Researcher: The target is a VRR-NUC domain-containing protein from Pseudomonas: MGVNFIPSEHDEQCALIQWFDLQYPALKERLAAVPNAGKMPAHVGRKMNLEGRRKGYPDLQLLIPHNGYHGLIVEMKRVKGGKIEPEQLEWLEWFAAMGYRAVVCKGFEAAKLVIVEYLDGFSFNKNHKV

The starting antibody Fv, numbered sequentially along each chain, is: VH: EVKLLESGPGLVQPSQTLSLTCTVSGFSLTKYGVSWVRQPPGKGLEWIAAIYYSGRTEYNSALKSRLSINRDTSKSQVFLKMNSLQTEDTAIYFCTRITPLTIFDYWGPGTMVTVSS VL: DIQMTQSPPSLSASLGDKVTITCQASQDIDIWLAWYQQKPGKAPRQLIRYVEYRSLGTPSRFSGSGSGRDFSFSISNVASEDIASYYCLQDDEGFTFGAGTKLEIK

Predicted structure:
């Protein structure tokens, strides 16, 4: 994969994951991707669907309760040329109805701001005692 | 049931400061933002300012120097101040709820503000 | 700042007509566009978001299309309850409404 003039959705998501782990070392790996997309042989795709892959399921989840939300759900799109599929919007609306903060982010910078905003005032020790 | 209700002075003089309140019910200001949109009589809609669920604010750049938006989440109120009023600030002022997926989904009925000597 | 140029400023239609309203953004706003309806004396109501997705309760005769800088909104089979002003809204950077289009039934 070469350097893109306009980053792909994949490139933006990779940058976001790397940034998150560095910015929030106490929460490293807690921003998690759900592998729902990508080119694959048809038989692998059918196997994943049988195992519970859902069309349009959001790209990223941060399942840390804060500010009255159960977690943050993010659909990543490119800065330019991104599309929102009907199934993606339906999932985001479902999560919003279920008490999650659900957003569509156009690229790394938008997603970064959304995460920083979501985690404002969050304290790991205060919010995660078992 | 989600509701928003604007209140304000009705009539103000030029050069004075406008103070508007949006009182909300059926949702928490810690979960949803609120925006102000105005409409001069017989004219179109103009976005003014927003305060988001986190307390972050955003302003229309043309008006920013005269604007302040604040909130009291415990009273379920959002406040708009606009300094240095002029007659062209005469408008209906709406408050509306902000969501990430729908943007402005619920609106108040609006309150008329007349700026006149 | 993003400007939204909406046209026409007004139009008159017969019942059952198809009408089209356009908005042009001063820069590429991708898909970050919604359409609002405002009936006389009422607050606005969102009809369409993300260019083409009808909001809850929006009749199927309302549609949107476009991308980048150029967007269209259409009402097929115009009905008397469609008498209203219509506005596009960009939410890419801040919020900017188009100037509006007043629809009347002749």
């Amino acid at each position: 994969m070469g350097v893109n003039f306009i980053p792909s959705e994949h490139d933006e998501q990779c940058a976001l994951i790397q940034w998150f782990d560095l910015q929030y070392p106490a929460l490293k790996e807690r921003l998690a991707a759900v592998p729902n997309a990508g080119k694959m042989p048809a038989h692998v795709g059918r196997k994943m669907n049988l195992e519970g892959r859902r069309k349009g399921y959001p790209d990223l989840q941060l399942l840390i309760p804060h500010n009255g939300y159960h977690g943050l759900i993010v659909e990543m799109k490119r800065v330019k040329g991104g599309k929102i599929e009907p199934e993606q919007l339906e999932w985001l609306e479902w999560f919003a109805a279920m008490g999650y903060r659900a957003v569509v982010c156009k690229g790394f910078e938008a997603a970064k701001l959304v995460i920083v905003e979501y985690l404002d005032g969050f304290s790991f020790n205060k919010n995660h005692k078992v | 049931e989600v509701k928003l209700l604007e209140s304000g002075p009705g009539l103000v003089q030029p050069s004075q400061t406008l103070s508007l309140t949006c009182t909300v019910s059926g949702f928490s200001l810690t979960k949803y933002g609120v925006s102000w949109v105005r409409q001069p009589p017989g004219k179109g809609l103009e976005w003014i300012a927003a305060i988001y669920y986190s307390g972050r604010t955003e302003y229309n750049s043309a008006l920013k120097s005269r604007l302040s938006i604040n909130r009291d989440t415990s009273k379920s109120q959002v406040f708009l101040k606009m300094n240095s009023l002029q007659t062209e600030d005469t408008a209906i002022y709406f408050c509306t709820r902000i969501t990430p997926l729908t943007i402005f989904d619920y609106w108040g009925p609006g309150t008329m503000v007349t700026v006149s000597s | 700042d993003i400007q939204m140029t909406q046209s026409p400023p007004s139009l008159s239609a017969s019942l059952g007509d198809k009408v089209t309203i356009t908005c042009q953004a001063s820069q590429d706003i991708d898909i970050w566009l919604a359409w609002y309806q405002q009936k006389p004396g009422k607050a606005p109501r969102q009809l369409i978001r993300y260019v083409e997705y009808r909001s809850l309760g929006t009749p199927s005769r309302f549609s949107g299309s476009g991308s980048g800088r150029d967007f269209s909104f259409s009402i097929s089979n115009v009905a008397s309850e469609d008498i209203a002003s219509y506005y596009c809204l960009q939410d890419d950077e801040g919020f900017t409404f188009g100037a509006g289009t007043k629809l009347e039934i002749k």

Modeller: Every structure and binding outcome here is a computed prediction, with nothing measured in an assay.

Researcher: Take H:Y53R, writing H: for heavy chain, L: for light and no prefix for the target. This CDR-H2 tyrosine rests against Y69, R101 and E117. Is the mutant predicted to bind more strongly than the starting sequence?

Modeller: No, much more weakly, and it has no reliable pose. Arginine might have paired with E117, but it probably loses the ring's packing and brings positive charge close to R101.

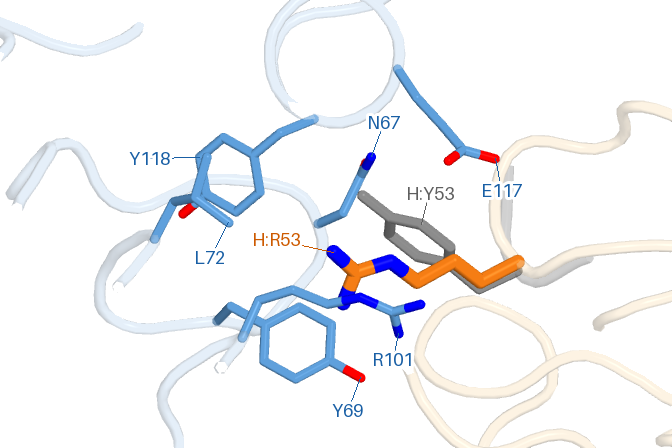
H:Y53R overlaid on the parent's pose near Y69, R101 and E117, with the old side chain gray, the new one orange and target residues blue. Throughout, dashed lines are the polar contacts of just the one model drawn; the text goes by what most predictions agree on, which may be fewer bonds.

Researcher: L:D30, in CDR-L1, only grazes R78, V79, G81 and G82. Does L:D30Y help or hurt?

Modeller: It hurts predicted binding badly, leaving the placement uncertain. That target loop is rich in basic residues, so even a loosely touching aspartate may offer useful attraction. Tyrosine removes the charge and may crowd the loop.

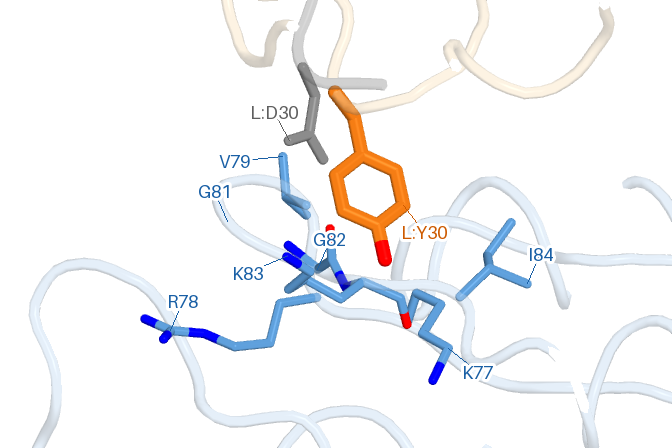
L:D30Y overlaid on the parent's pose beside R78, V79, G81 and G82.

Researcher: H:L101, in CDR-H3, sits against L92, E93 and A102. How does H:L101M change binding?

Modeller: It sharply erodes predicted binding, and no convincing complex emerges. Both side chains are hydrophobic, so shape is the likely issue: leucine may fit between the target's helix and strand better than the longer, more flexible methionine.

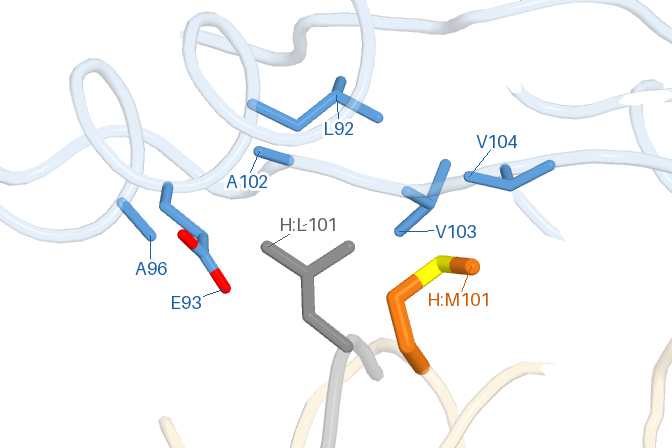
H:L101M overlaid on the parent's pose among L92, E93 and A102.

Researcher: The framework residue L:R49 lies against L89 and forms a salt bridge with E93. Does L:R49G make the association less stable?

Modeller: Yes, far less stable in the prediction, with no dependable pose. Glycine has no side chain, so it presumably leaves L89 uncovered and E93 without a polar partner.

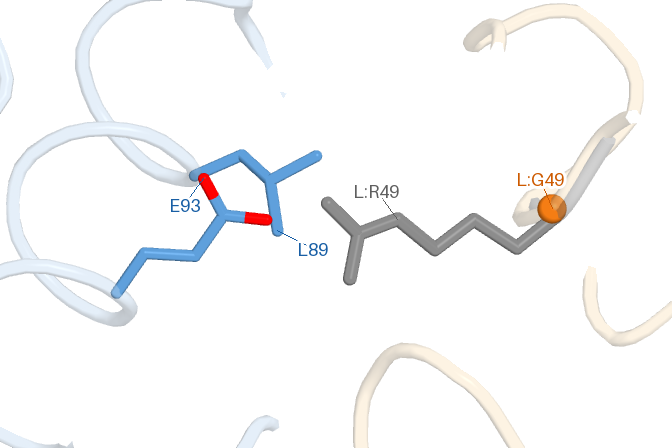
L:R49G overlaid on the parent's pose opposite L89 and E93.

Researcher: H:Y52, in CDR-H2, just brushes E117. Would H:Y52W hurt the binder's grip?

Modeller: Yes, the modelled grip is much weaker and the pose is uncertain. So slight a contact doesn't explain that. Perhaps the larger ring disturbs the loop that presents H:S54 and H:R56 to E117.

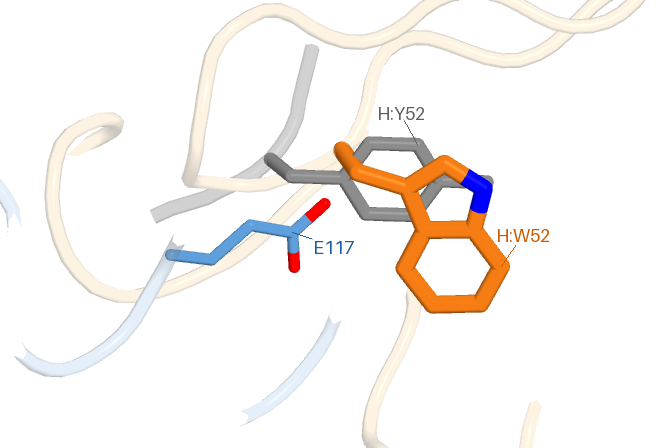
H:Y52W beside E117.

Researcher: Back to H:Y53, against Y69, R101 and E117. Does H:Y53D strengthen binding?

Modeller: No, predicted binding gets far weaker, again without a trustworthy pose. Aspartate could complement R101, but it is short and may repel E117. With both charges faring poorly, I infer that this spot prefers nonpolar surface.

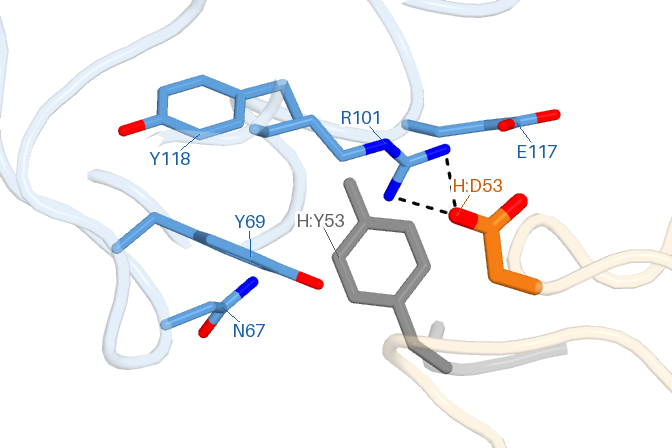
H:Y53D near Y69, R101 and E117.

Researcher: L:Y50, in CDR-L2, covers I84 and L89. Is L:Y50K a stronger binder than the parent sequence?

Modeller: No, it is predicted to be much weaker, and its position on the target is unresolved. Lysine probably puts a charge on a hydrophobic patch that suits a broad ring.

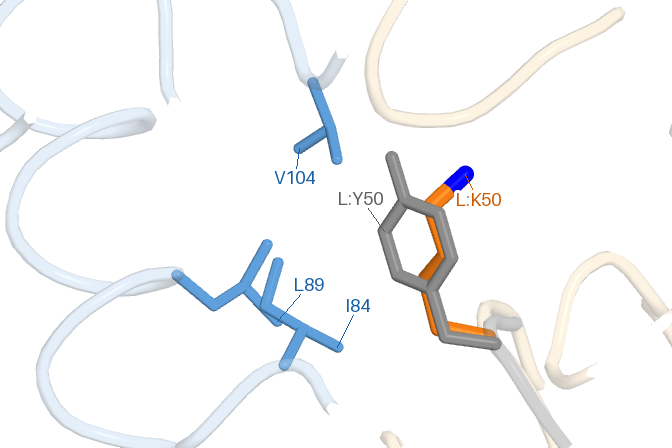
L:Y50K facing I84, L89 and V104.

Researcher: L:I31, in CDR-L1, leans on I84. Does L:I31F help or hurt?

Modeller: It helps predicted binding, and this mutant becomes the parent sequence. Phenylalanine keeps I84 and also reaches K77, G82, K83 and V104. The ring seems to fill space between the target's loop and strands that isoleucine leaves open.

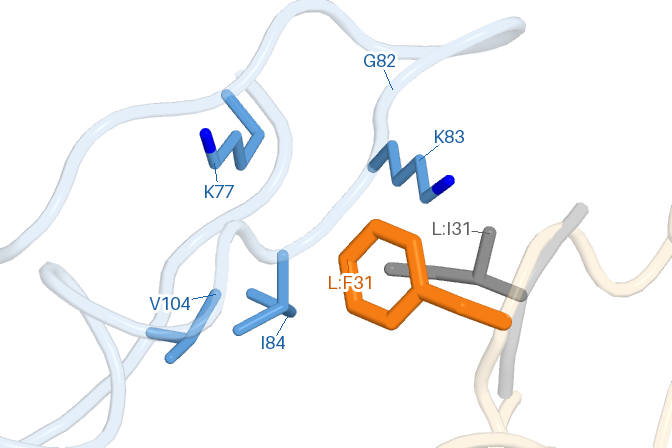
L:I31F among K77, G82, K83, I84 and V104.

Researcher: Now H:Y53L, L:W32V, L:R49Y and L:D91W together. H:Y53 touches Y69, R101 and E117, and L:W32 in CDR-L1 touches V104 and K106. L:R49 pairs with E93, while L:D91 in CDR-L3 has no consistent target contact. How does binding change?

Modeller: The combination boosts predicted binding, so all four swaps enter the parent sequence. H:L53 keeps only R101, L:V32 just grazes K106, and L:W91 makes no lasting contact. L:Y49 lies against L89 and hydrogen-bonds to E93, supplying both things glycine could not.

Elsewhere, H:R56 gains L113, L:D30 settles against K106, and L:D28 gains a backbone hydrogen bond to K80. H:L101 loses A102, and L:F31 loses K77. The interface may have reseated, but no single swap can take the credit.

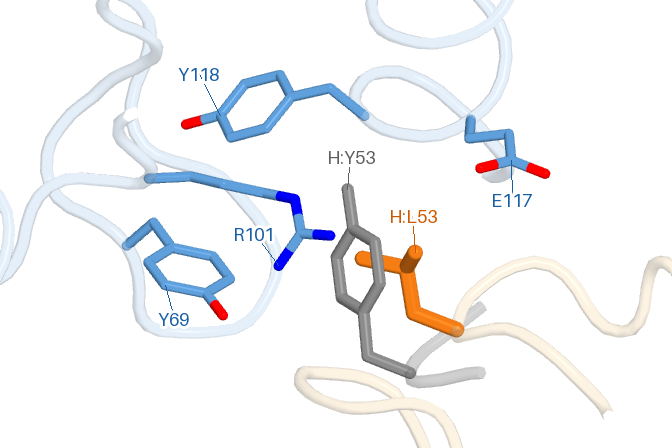
H:Y53L near Y69, R101 and E117.

Researcher: Consider H:T30N, H:P100M, H:L101V and L:I29E. In CDR-H3, H:P100 rests on R101 and V103, and H:L101 on L92 and E93. H:T30 in CDR-H1 only skims N67, and L:I29 in CDR-L1 skims K80 and K106. Does the association become less stable?

Modeller: Yes, its predicted stability drops steeply, and no reliable pose remains. Losing proline's rigidity and shortening the leucine could spoil the fit of CDR-H3, while glutamate could unsettle CDR-L1. These effects can't be separated here.

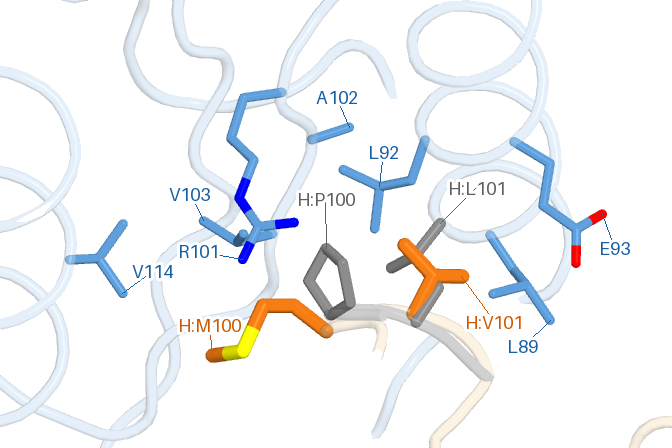
H:L101V and H:P100M near L92, E93, R101 and V103.

Researcher: H:R56, in CDR-H2, lies against L113 and forms a salt bridge with E117. Would H:R56K hurt the grip?

Modeller: Yes, it weakens modelled binding greatly. Lysine keeps the charge but holds no consistent contact with the target. This helix likely needs arginine's reach and flat guanidinium group, which can share hydrogen bonds across a carboxylate.

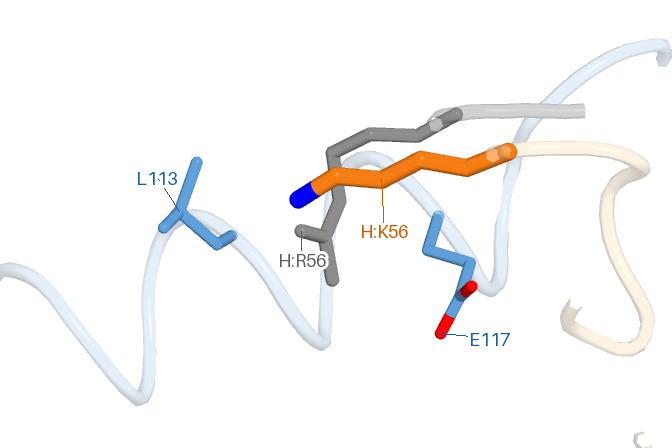
H:R56K beside L113 and E117.

Researcher: Take H:Y32L, H:R56I, L:F31W and L:Y50L. H:Y32 in CDR-H1 brushes Y69, and H:R56 holds L113 and E117. L:F31 touches G82, K83, I84, V104 and K106, and L:Y50 covers I84, L89 and V104. Does this strengthen binding?

Modeller: No, predicted binding gets far weaker, with no credible placement. Isoleucine cannot form the salt bridge, tryptophan may overfill phenylalanine's space, and leucine may cover less of the patch than L:Y50. Any of the swaps could be responsible.

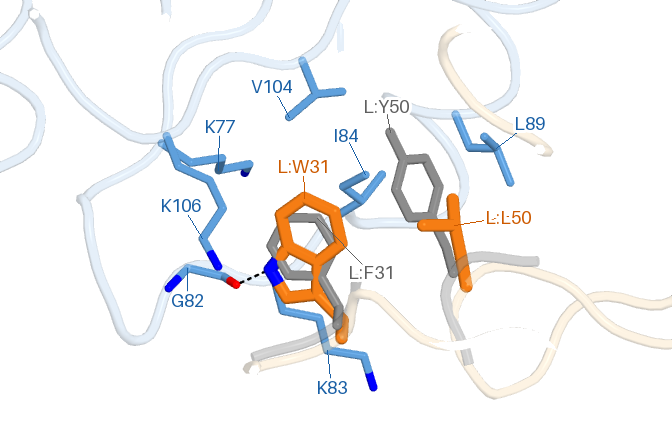
L:F31W and L:Y50L near G82, K83, I84, L89, V104 and K106.

Researcher: L:D30 now touches K80, hydrogen-bonds to the G81 backbone and forms a salt bridge with K106. Is L:D30K a stronger binder than the parent sequence?

Modeller: No, it is computed to be much weaker, and its pose is uncertain. A lysine among target lysines probably turns attraction into repulsion. Together with the tyrosine result, this suggests the position needs a small acidic side chain.

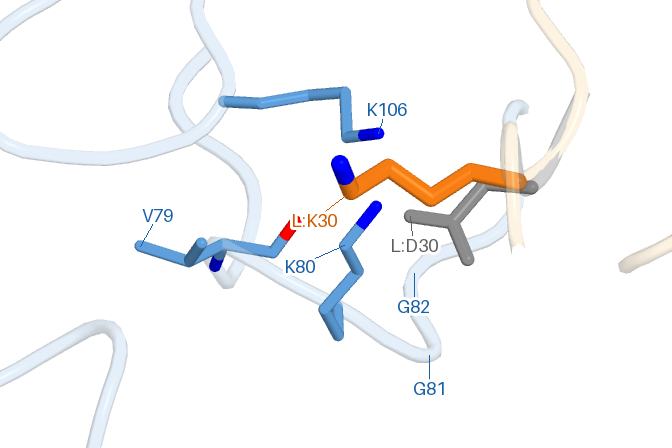
L:D30K overlaid on the parent's pose near K80, G81 and K106.

Researcher: H:T99, in CDR-H3, makes no lasting contact with the target. Does H:T99D help or hurt?

Modeller: It helps in the prediction and is carried forward. The aspartate has no consistent target contact either, but nearby H:L101 regains A102 and adds V103, while H:K31 loses G68. An indirect adjustment of CDR-H3 is plausible, though the contacts don't establish the cause.

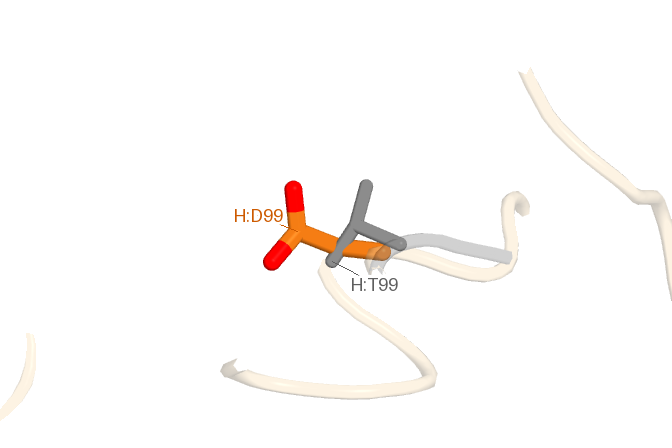
H:T99D, with no target residue close enough to be drawn.

Researcher: Which design is best overall?

Modeller: That last mutant, carrying H:Y53L, H:T99D, L:I31F, L:W32V, L:R49Y and L:D91W. It is predicted to bind far better than the start, with a confidently modelled interface.

Its sequence is: VH: EVKLLESGPGLVQPSQTLSLTCTVSGFSLTKYGVSWVRQPPGKGLEWIAAIYLSGRTEYNSALKSRLSINRDTSKSQVFLKMNSLQTEDTAIYFCTRIDPLTIFDYWGPGTMVTVSS VL: DIQMTQSPPSLSASLGDKVTITCQASQDIDFVLAWYQQKPGKAPRQLIYYVEYRSLGTPSRFSGSGSGRDFSFSISNVASEDIASYYCLQWDEGFTFGAGTKLEIK

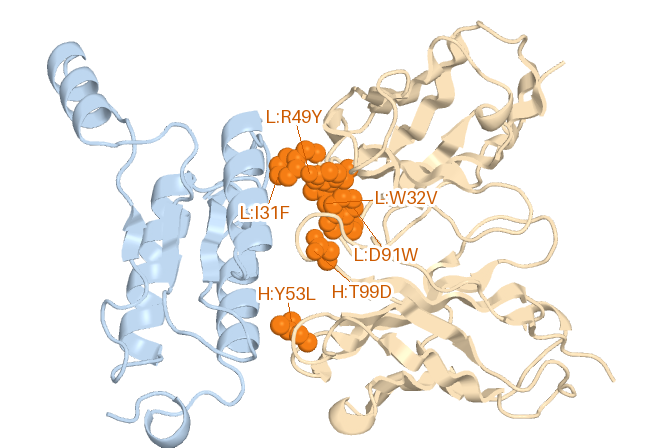
The whole final complex, with the target pale blue, the binder pale orange and side chains that differ from the start as orange spheres.

Researcher: What does this target want from a binder?

Modeller: The predictions favor well-fitted hydrophobic side chains in the middle, with charged partners on either side. Around I84, L89 and V104, they favor aromatic rings: L:F31, L:Y50, and L:Y53, which also hydrogen-bonds to the I84 backbone. L:49 does well with a side chain that covers L89 and offers E93 a polar partner, as tyrosine does.

H:P100 and H:L101 fit against the R101 to V103 strand and the neighboring helix, with aspartate favored over threonine at H:99. H:K31 anchors to Y69 and R101 through backbone hydrogen bonds, and H:53 suits an uncharged, largely nonpolar residue beside R101.

On one side, K80 and K106 are met by the aspartates L:D30 and L:D92. On the other, E117 is met by H:S54 and H:R56.

The predictions argue against charge at H:53 or L:50, glycine at L:49, and tyrosine or lysine at L:30. Even conservative swaps fare poorly at H:Y52, H:R56 and H:L101, so shape appears to matter as well as chemical class.